The target was a DUF1330 domain-containing protein from leotiomyceta.

Target sequence: MAKWKHLLDNIPSDFPEDKPVFMLNLLQFYDQAQYPTGSKHSPCSGKEAWVVRYVTEFRRLATEAGGFELAYLGLPASKIVGEDGEKWDAVVLVKYTNIETFRKTLGSDDYAVTAAEHRDAALKDWKLIASTQVIIPE

Starting minibinder sequence: MSEVERKEAKALAFAMVLPISVEDLEELRAEYIERGGDPDDFLSALGEAMEALMESFESEEEFKRYVERAKKDPEARKEMVEFIREKLQ

All structures and binding effects described here were computed, and none was measured.

Round 1 changed binder arginine 6 to glutamate and leucine 43 to phenylalanine. Arg6, in helix 1, had no lasting target contact, while Leu43, in helix 3, rested against target Lys47, Glu48 and Val51. The pair was predicted to strongly disfavor binding relative to the starting design, which remained the baseline. Glu6 found no partner either, and Phe43 lost Glu48. The ring may have fitted poorly, but its effect could not be separated from the charge reversal.

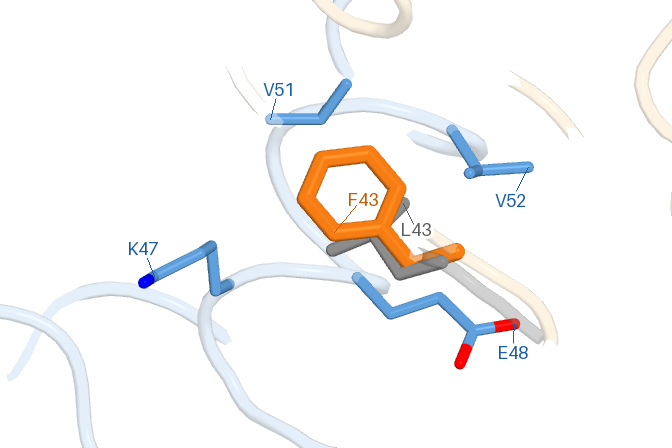
Leucine 43 to phenylalanine, with the old side chain in gray, the new one in orange, and target Lys47, Glu48, Val51 and Val52 in blue. In every panel, a dashed line is a polar contact in that particular model; the description keeps to bonds found in a majority of the models.

Round 2 changed glutamate 8 to arginine and alanine 11 to phenylalanine in binder helix 1. Glu8 formed a salt bridge with target Lys47, and Ala11 grazed Val51. The variant was predicted to be a far worse binder than the baseline. It could not be placed reliably on the target, so repulsion between Arg8 and Lys47 and crowding by Phe11 were only possibilities.

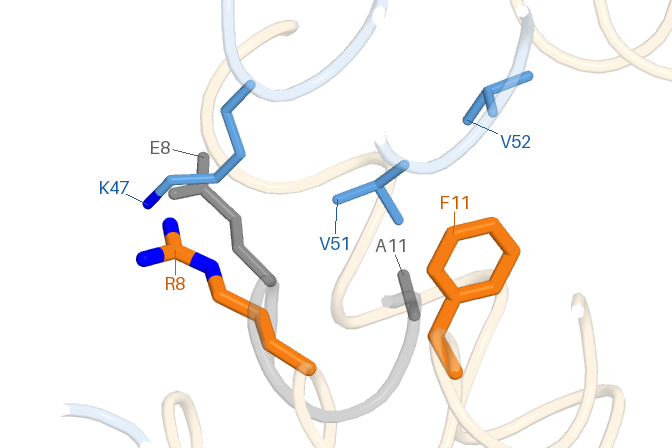
Glutamate 8 to arginine and alanine 11 to phenylalanine, with target Lys47, Val51 and Val52.

Round 3 combined alanine 15 to tryptophan with leucine 43 to tyrosine. Binder Ala15, in helix 1, hydrogen-bonded through its backbone to target Arg59, and Leu43 touched Lys47, Glu48 and Val51. With these mutations, modelled binding got much worse. No dependable complex emerged, perhaps because one or both large rings lacked room.

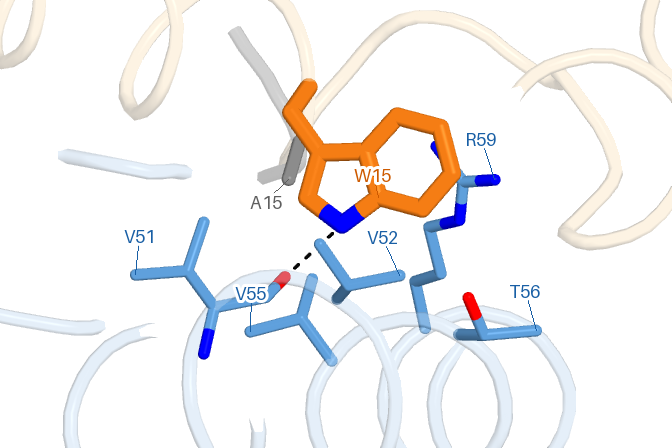
Alanine 15 to tryptophan, with target Val51, Val52, Val55, Thr56 and Arg59.

Round 4 changed leucine 12 to aspartate in helix 1, where the leucine lay against target Trp50, Val51 and Leu73. The mutation had a roughly neutral influence on predicted binding and was not kept. Asp12 still touched Val51 and Leu73 and now hydrogen-bonded to Trp50, which may have offset the cost of placing a charge beside nonpolar groups.

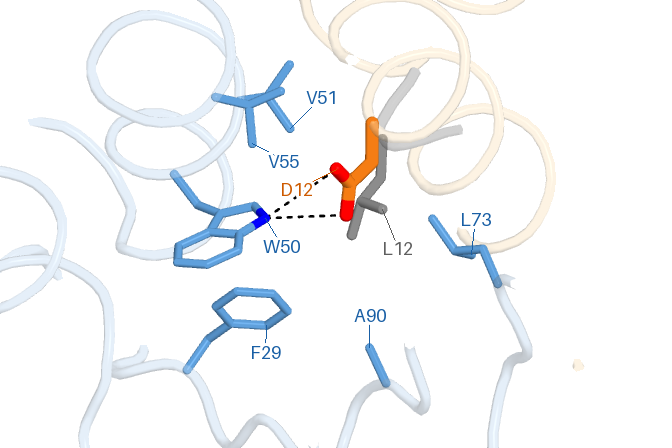
Leucine 12 to aspartate, with target Trp50, Val51, Val55 and Leu73.

Round 5 changed glutamate 26 to proline in helix 2, replacing a salt-bridge partner of target Arg53. The variant was computed to be a worse binder than the baseline. Pro26 touched target Val52 instead, and binder Met16 lost target Leu70. Both the missing charge pair and proline's inability to donate a helical hydrogen bond could have contributed.

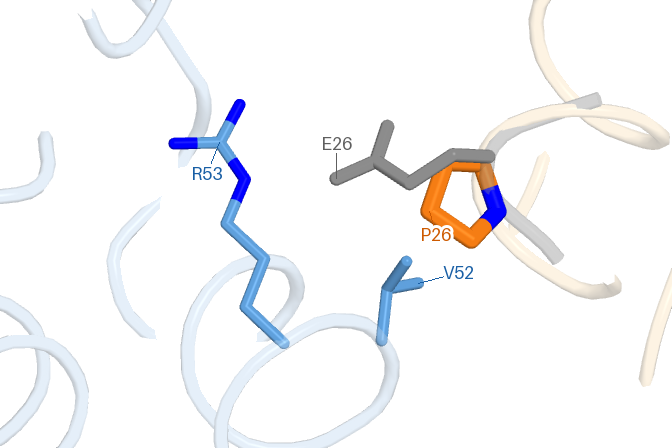
Glutamate 26 to proline, with target Val52 and Arg53.

Round 6 changed glutamate 8 to aspartate, shortening the side chain that paired with target Lys47. Expected binding stayed about where it was, and the baseline kept Glu8. Asp8 preserved both the packing and the salt bridge, suggesting that the flexible lysine could accommodate either acid.

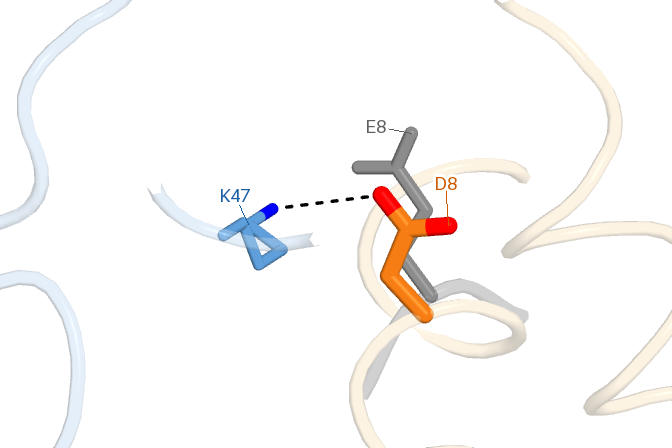
Glutamate 8 to aspartate, with target Lys47.

Round 7 changed arginine 29 to asparagine in helix 2. Arg29 hydrogen-bonded to the backbone of target Pro43 and lay along Glu48 in a salt bridge, though close to the like charge of Arg53. The mutation was predicted to disfavor binding. Asn29 made only a hydrogen bond to Glu48, and the bridge from binder Glu26 to target Arg53 also disappeared. Arginine's reach and charge apparently outweighed any repulsion.

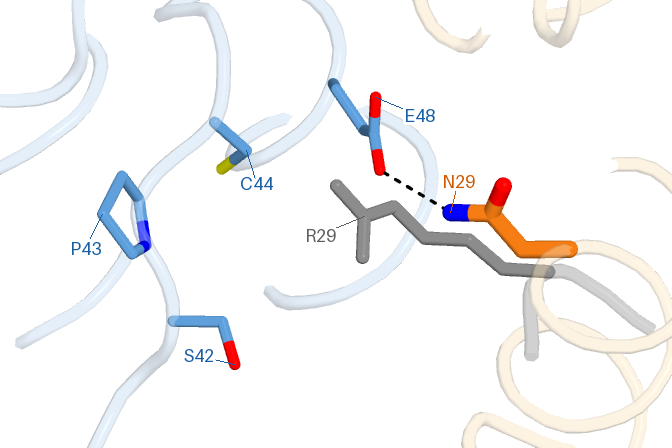
Arginine 29 to asparagine, with target Ser42, Pro43, Cys44 and Glu48.

Round 8 changed methionine 16 to phenylalanine in helix 1. Met16 sat in a hydrophobic patch formed by target Val55, Phe58, Phe68 and Leu70. The variant was a better predicted binder and became the baseline. Phe16 kept those partners and added Trp50 and Val92, while binder Arg29 gained a hydrogen bond to target Ser42. The rigid ring probably filled the space between the target's helix and strands more fully than methionine had.

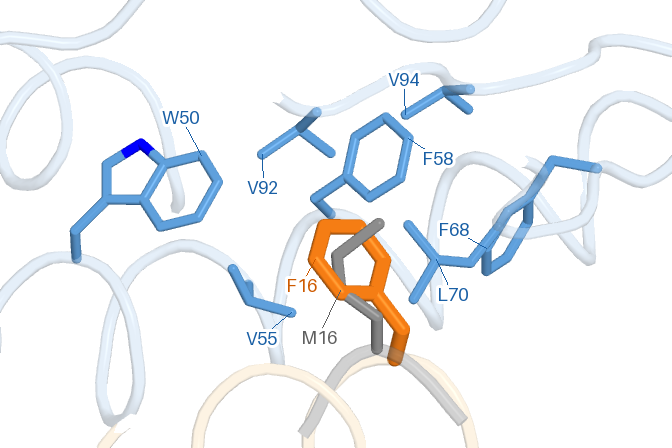
Methionine 16 to phenylalanine, with target Trp50, Val55, Phe58, Phe68, Leu70 and Val92.

Round 9 combined alanine 15 to leucine with valine 22 to leucine. In the new baseline, Ala15 touched target Val55 besides bonding to Arg59, and Val22, in helix 2, met target Arg53, Thr56 and Glu57. Modelled binding got better, and both mutations were carried forward with Phe16. Leu15 kept the backbone bond and traded Val55 for Val51 and Val52, Leu22 kept the valine's partners, and binder Leu25 gained target Thr56. Fuller coverage of the target helix was a likely reason, though neither mutation was tested alone.

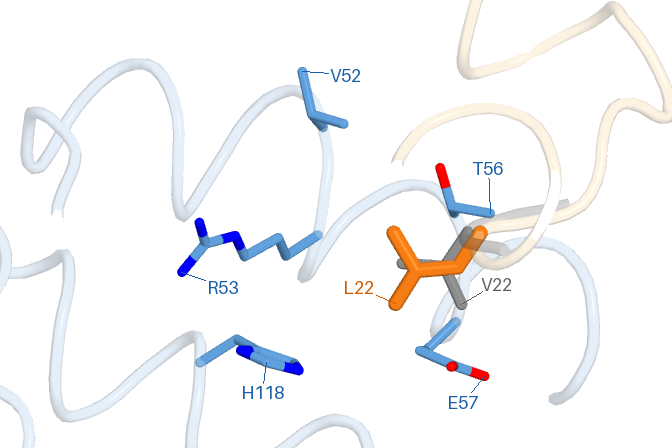
Valine 22 to leucine, with target Val52, Arg53, Thr56, Glu57 and His118.

Round 10 changed leucine 15 to tyrosine and phenylalanine 16 to leucine. Leu15 covered target Val51 and Val52, while Phe16 now contacted Val55, Phe58, Phe68, Leu70 and Val92. Together the mutations strongly disfavored predicted binding. Tyr15 added Val55, Leu16 lost Val92, and binder Leu22 and Leu25 lost target Glu57 and Thr56, respectively. The tyrosine may have nudged helix 2 away, although this round alone could not apportion the effect.

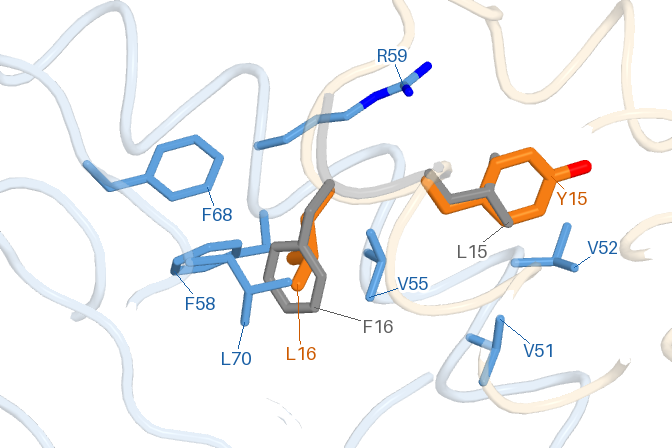
Leucine 15 to tyrosine and phenylalanine 16 to leucine, with target Val51, Val52, Val55, Phe58 and Phe68.

Round 11 changed valine 17 to alanine at the end of helix 1, where the valine only brushed target Arg59. The variant was predicted to be about as good a binder as the baseline, which was retained. Ala17 was similarly peripheral, so this side chain seemed to contribute little.

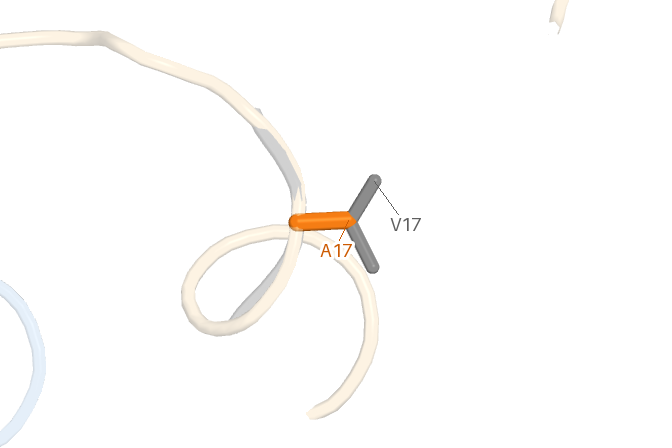
Valine 17 to alanine, with no target residue near enough to be drawn.

Round 12 changed alanine 9 to leucine and phenylalanine 16 to tryptophan, both in helix 1. Ala9 touched target Leu75, and Phe16 occupied the hydrophobic patch. With this pair, computed binding got worse. Leu9 added target Leu73, and Trp16 gained Trp50 and Val94 while losing Val92. These contacts did not explain the decline, though either larger residue might have strained the fit.

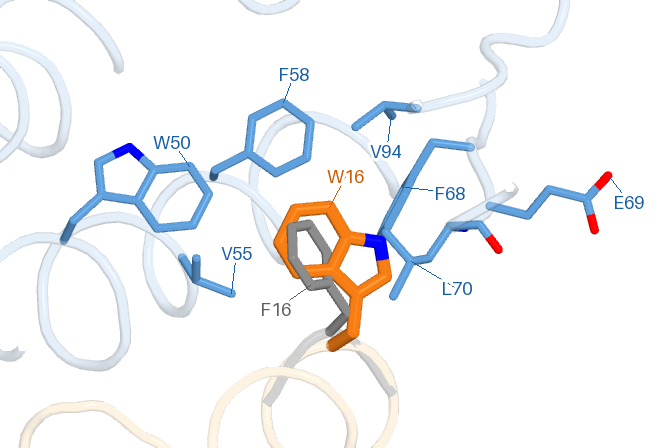
Phenylalanine 16 to tryptophan, with target Trp50, Val55, Phe58, Phe68, Leu70 and Val94.

Round 13 paired leucine 15 to tyrosine with phenylalanine 16 to tyrosine. The old residues lay on target Val51 and Val52 and in the hydrophobic patch, respectively. The combination was predicted to disfavor binding heavily. Tyr15 again added Val55 and Tyr16 kept all the phenylalanine's partners, but binder Leu12 lost target Trp50. Bulk at position 15 or a hydroxyl in nonpolar surroundings at 16 could have been responsible.

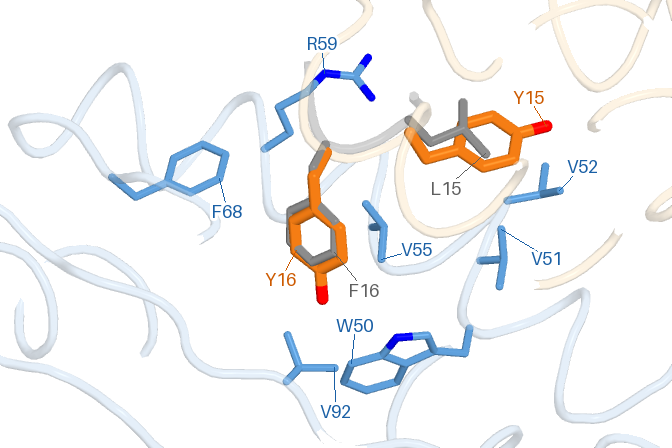
Leucine 15 to tyrosine and phenylalanine 16 to tyrosine, with target Trp50, Val51, Val52, Val55, Phe68 and Val92.

Round 14 changed leucine 15 to valine, trimming the side chain that met target Val51 and Val52. The variant was modelled as roughly the baseline's equal in binding, and Leu15 stayed. Val15 touched Val51 and Val55 and kept the backbone bond to Arg59. A smaller aliphatic group apparently served as well here.

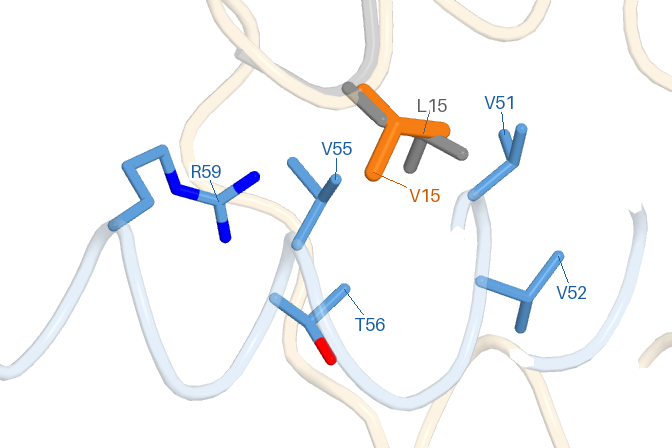
Leucine 15 to valine, with target Val51, Val52, Val55, Thr56 and Arg59.

Round 15 changed phenylalanine 16 to leucine, in the hydrophobic patch, and valine 17 to glutamine, at the fringe of target Arg59. Predicted binding stayed about level, and neither mutation was kept. Leu16 again lost target Val92, and Gln17 hardly engaged Arg59. Unless glutamine was compensating, leucine was tolerated at 16, which pointed to Tyr15 as the main liability in round 10.

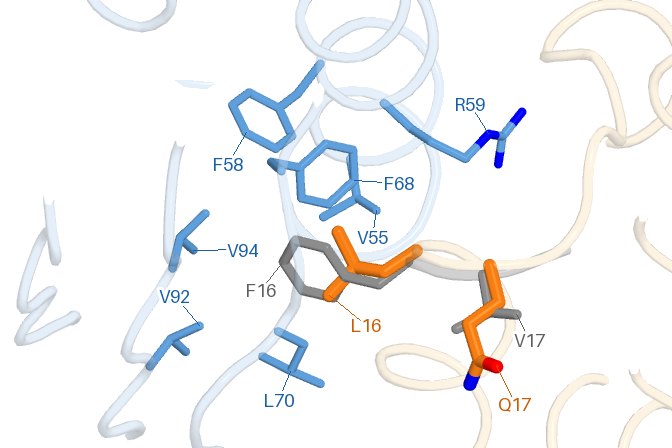
Phenylalanine 16 to leucine and valine 17 to glutamine, with target Val55, Phe58, Arg59, Phe68, Leu70 and Val92.

Round 16 paired phenylalanine 16 to leucine with serine 21 to valine. Phe16 filled the hydrophobic patch, while Ser21, in the loop before helix 2, skimmed target Thr56. The mutations were computed to disfavor binding severely. The resulting placement was too uncertain for contacts to be read. Since Leu16 had just been tolerated, Val21 was the likelier cause, perhaps because serine's hydroxyl helped stabilize the start of the helix.

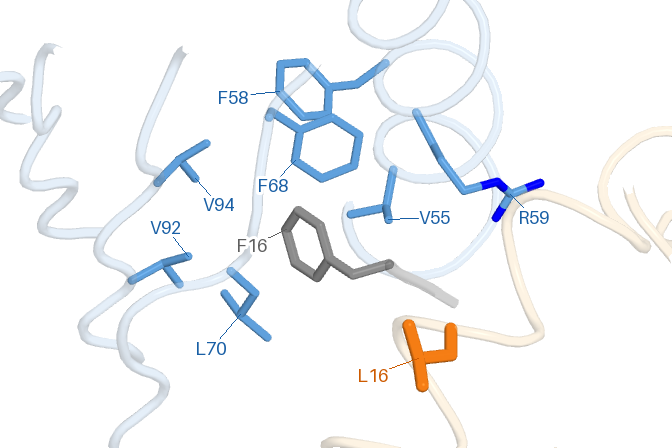
Phenylalanine 16 to leucine, laid onto the earlier design's pose, with target Val55, Phe58, Phe68, Leu70 and Val92.

Round 17 changed serine 21 to threonine, at the same glancing contact with target Thr56. The variant was expected to bind about as well as the baseline and was not adopted. Thr21 also scarcely met Thr56. Threonine is branched like valine but keeps a hydroxyl, so the result was consistent with a structural role for that group.

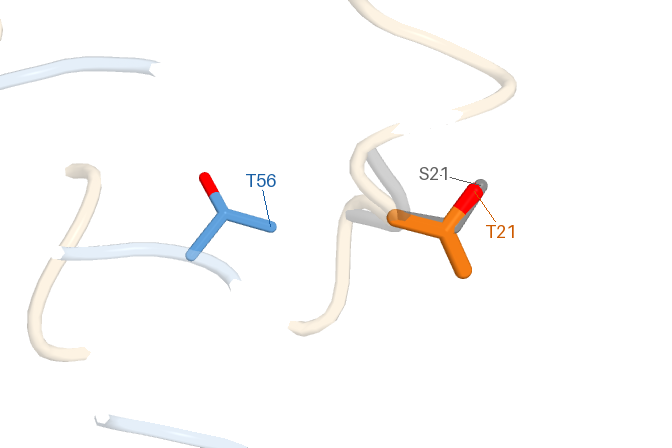
Serine 21 to threonine, with target Thr56.

Round 18 changed leucine 15 to phenylalanine and proline 19 to glutamine. Leu15 rested on target Val51 and Val52, and the loop residue Pro19 just reached Arg59. Here, predicted binding got far worse. Phe15 exchanged Val51 for Val55, Gln19 remained marginal, and binder Phe16 lost target Val92. A ring at 15 was again suspect, but removing proline could also have loosened the loop.

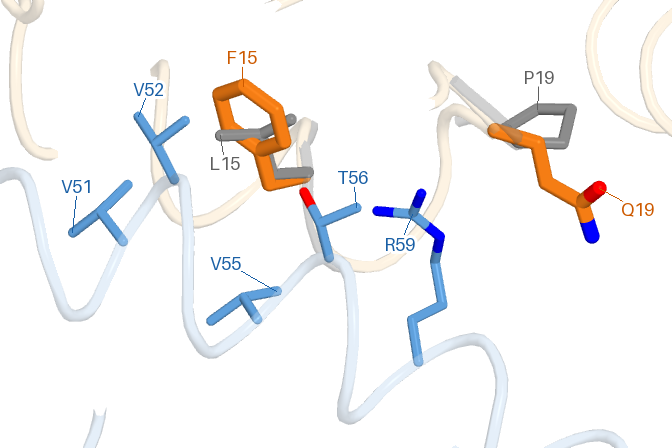
Leucine 15 to phenylalanine and proline 19 to glutamine, with target Val51, Val52, Val55, Thr56 and Arg59.

Round 19 changed leucine 43 to arginine, where the baseline leucine touched target Lys47 and Val51. The mutation was predicted to disfavor binding. Arg43 reached Val52 and formed a salt bridge with Glu48, but sat near the positive Lys47. Binder Arg29 meanwhile lost its bond to target Pro43 and its packing against Glu48. Repulsion and competition between the two arginines probably cost more than the new bridge supplied.

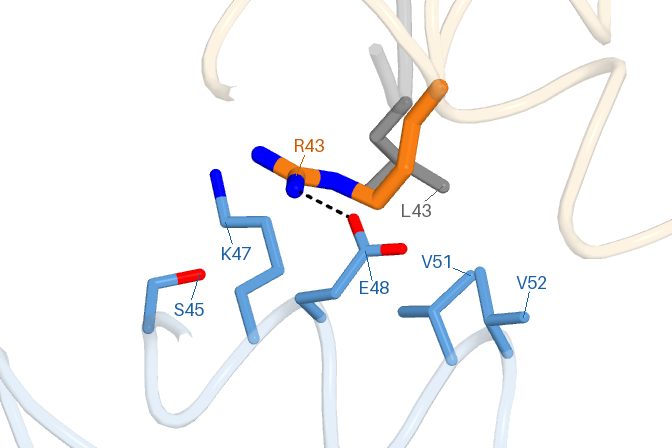
Leucine 43 to arginine, with target Ser45, Lys47, Glu48, Val51 and Val52.

The best design of the series was the round 9 baseline, carrying alanine 15 to leucine, methionine 16 to phenylalanine and valine 22 to leucine. Its interface was modelled with confidence, and it was predicted to bind far better than the starting design.

Final sequence: MSEVERKEAKALAFLFVLPISLEDLEELRAEYIERGGDPDDFLSALGEAMEALMESFESEEEFKRYVERAKKDPEARKEMVEFIREKLQ

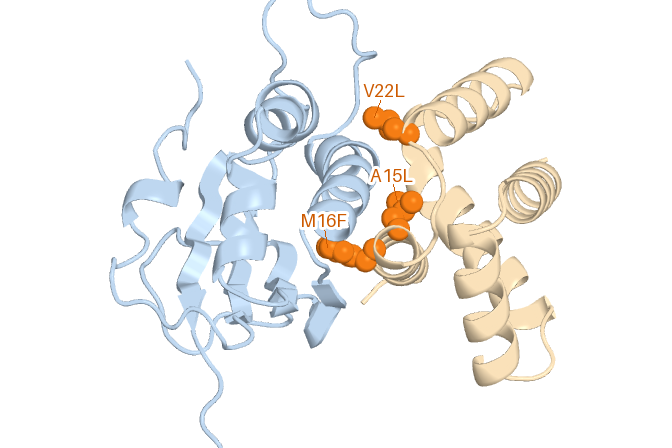
The whole final complex, with the target in pale blue, the binder in pale orange and the side chains that differ from the start as orange spheres.

Overall, the predictions favored a hydrophobic center with closely matched side-chain sizes. At binder position 16, phenylalanine suited the patch of target Val55, Phe58, Phe68, Leu70 and Val92 better than methionine, and leucine appeared tolerable. Position 15 accepted leucine or valine, while binder Leu22, Leu25 and Leu43 covered the neighboring target helix. Position 12 took either leucine or an aspartate bonded to target Trp50.

Around that center, the predictions favored an acid at binder position 8 facing target Lys47, arginine at 29 reaching target Pro43 and Glu48, and serine or threonine at 21. The backbones of binder residues 15, 18 and 20 held target Arg59. Proline at 26, asparagine at 29 and arginine at 43 each weakened predicted binding on their own. Aromatic rings at 15 or 43, tryptophan or tyrosine at 16, arginine at 8 and valine at 21 also looked best avoided, although that evidence came only from paired mutations.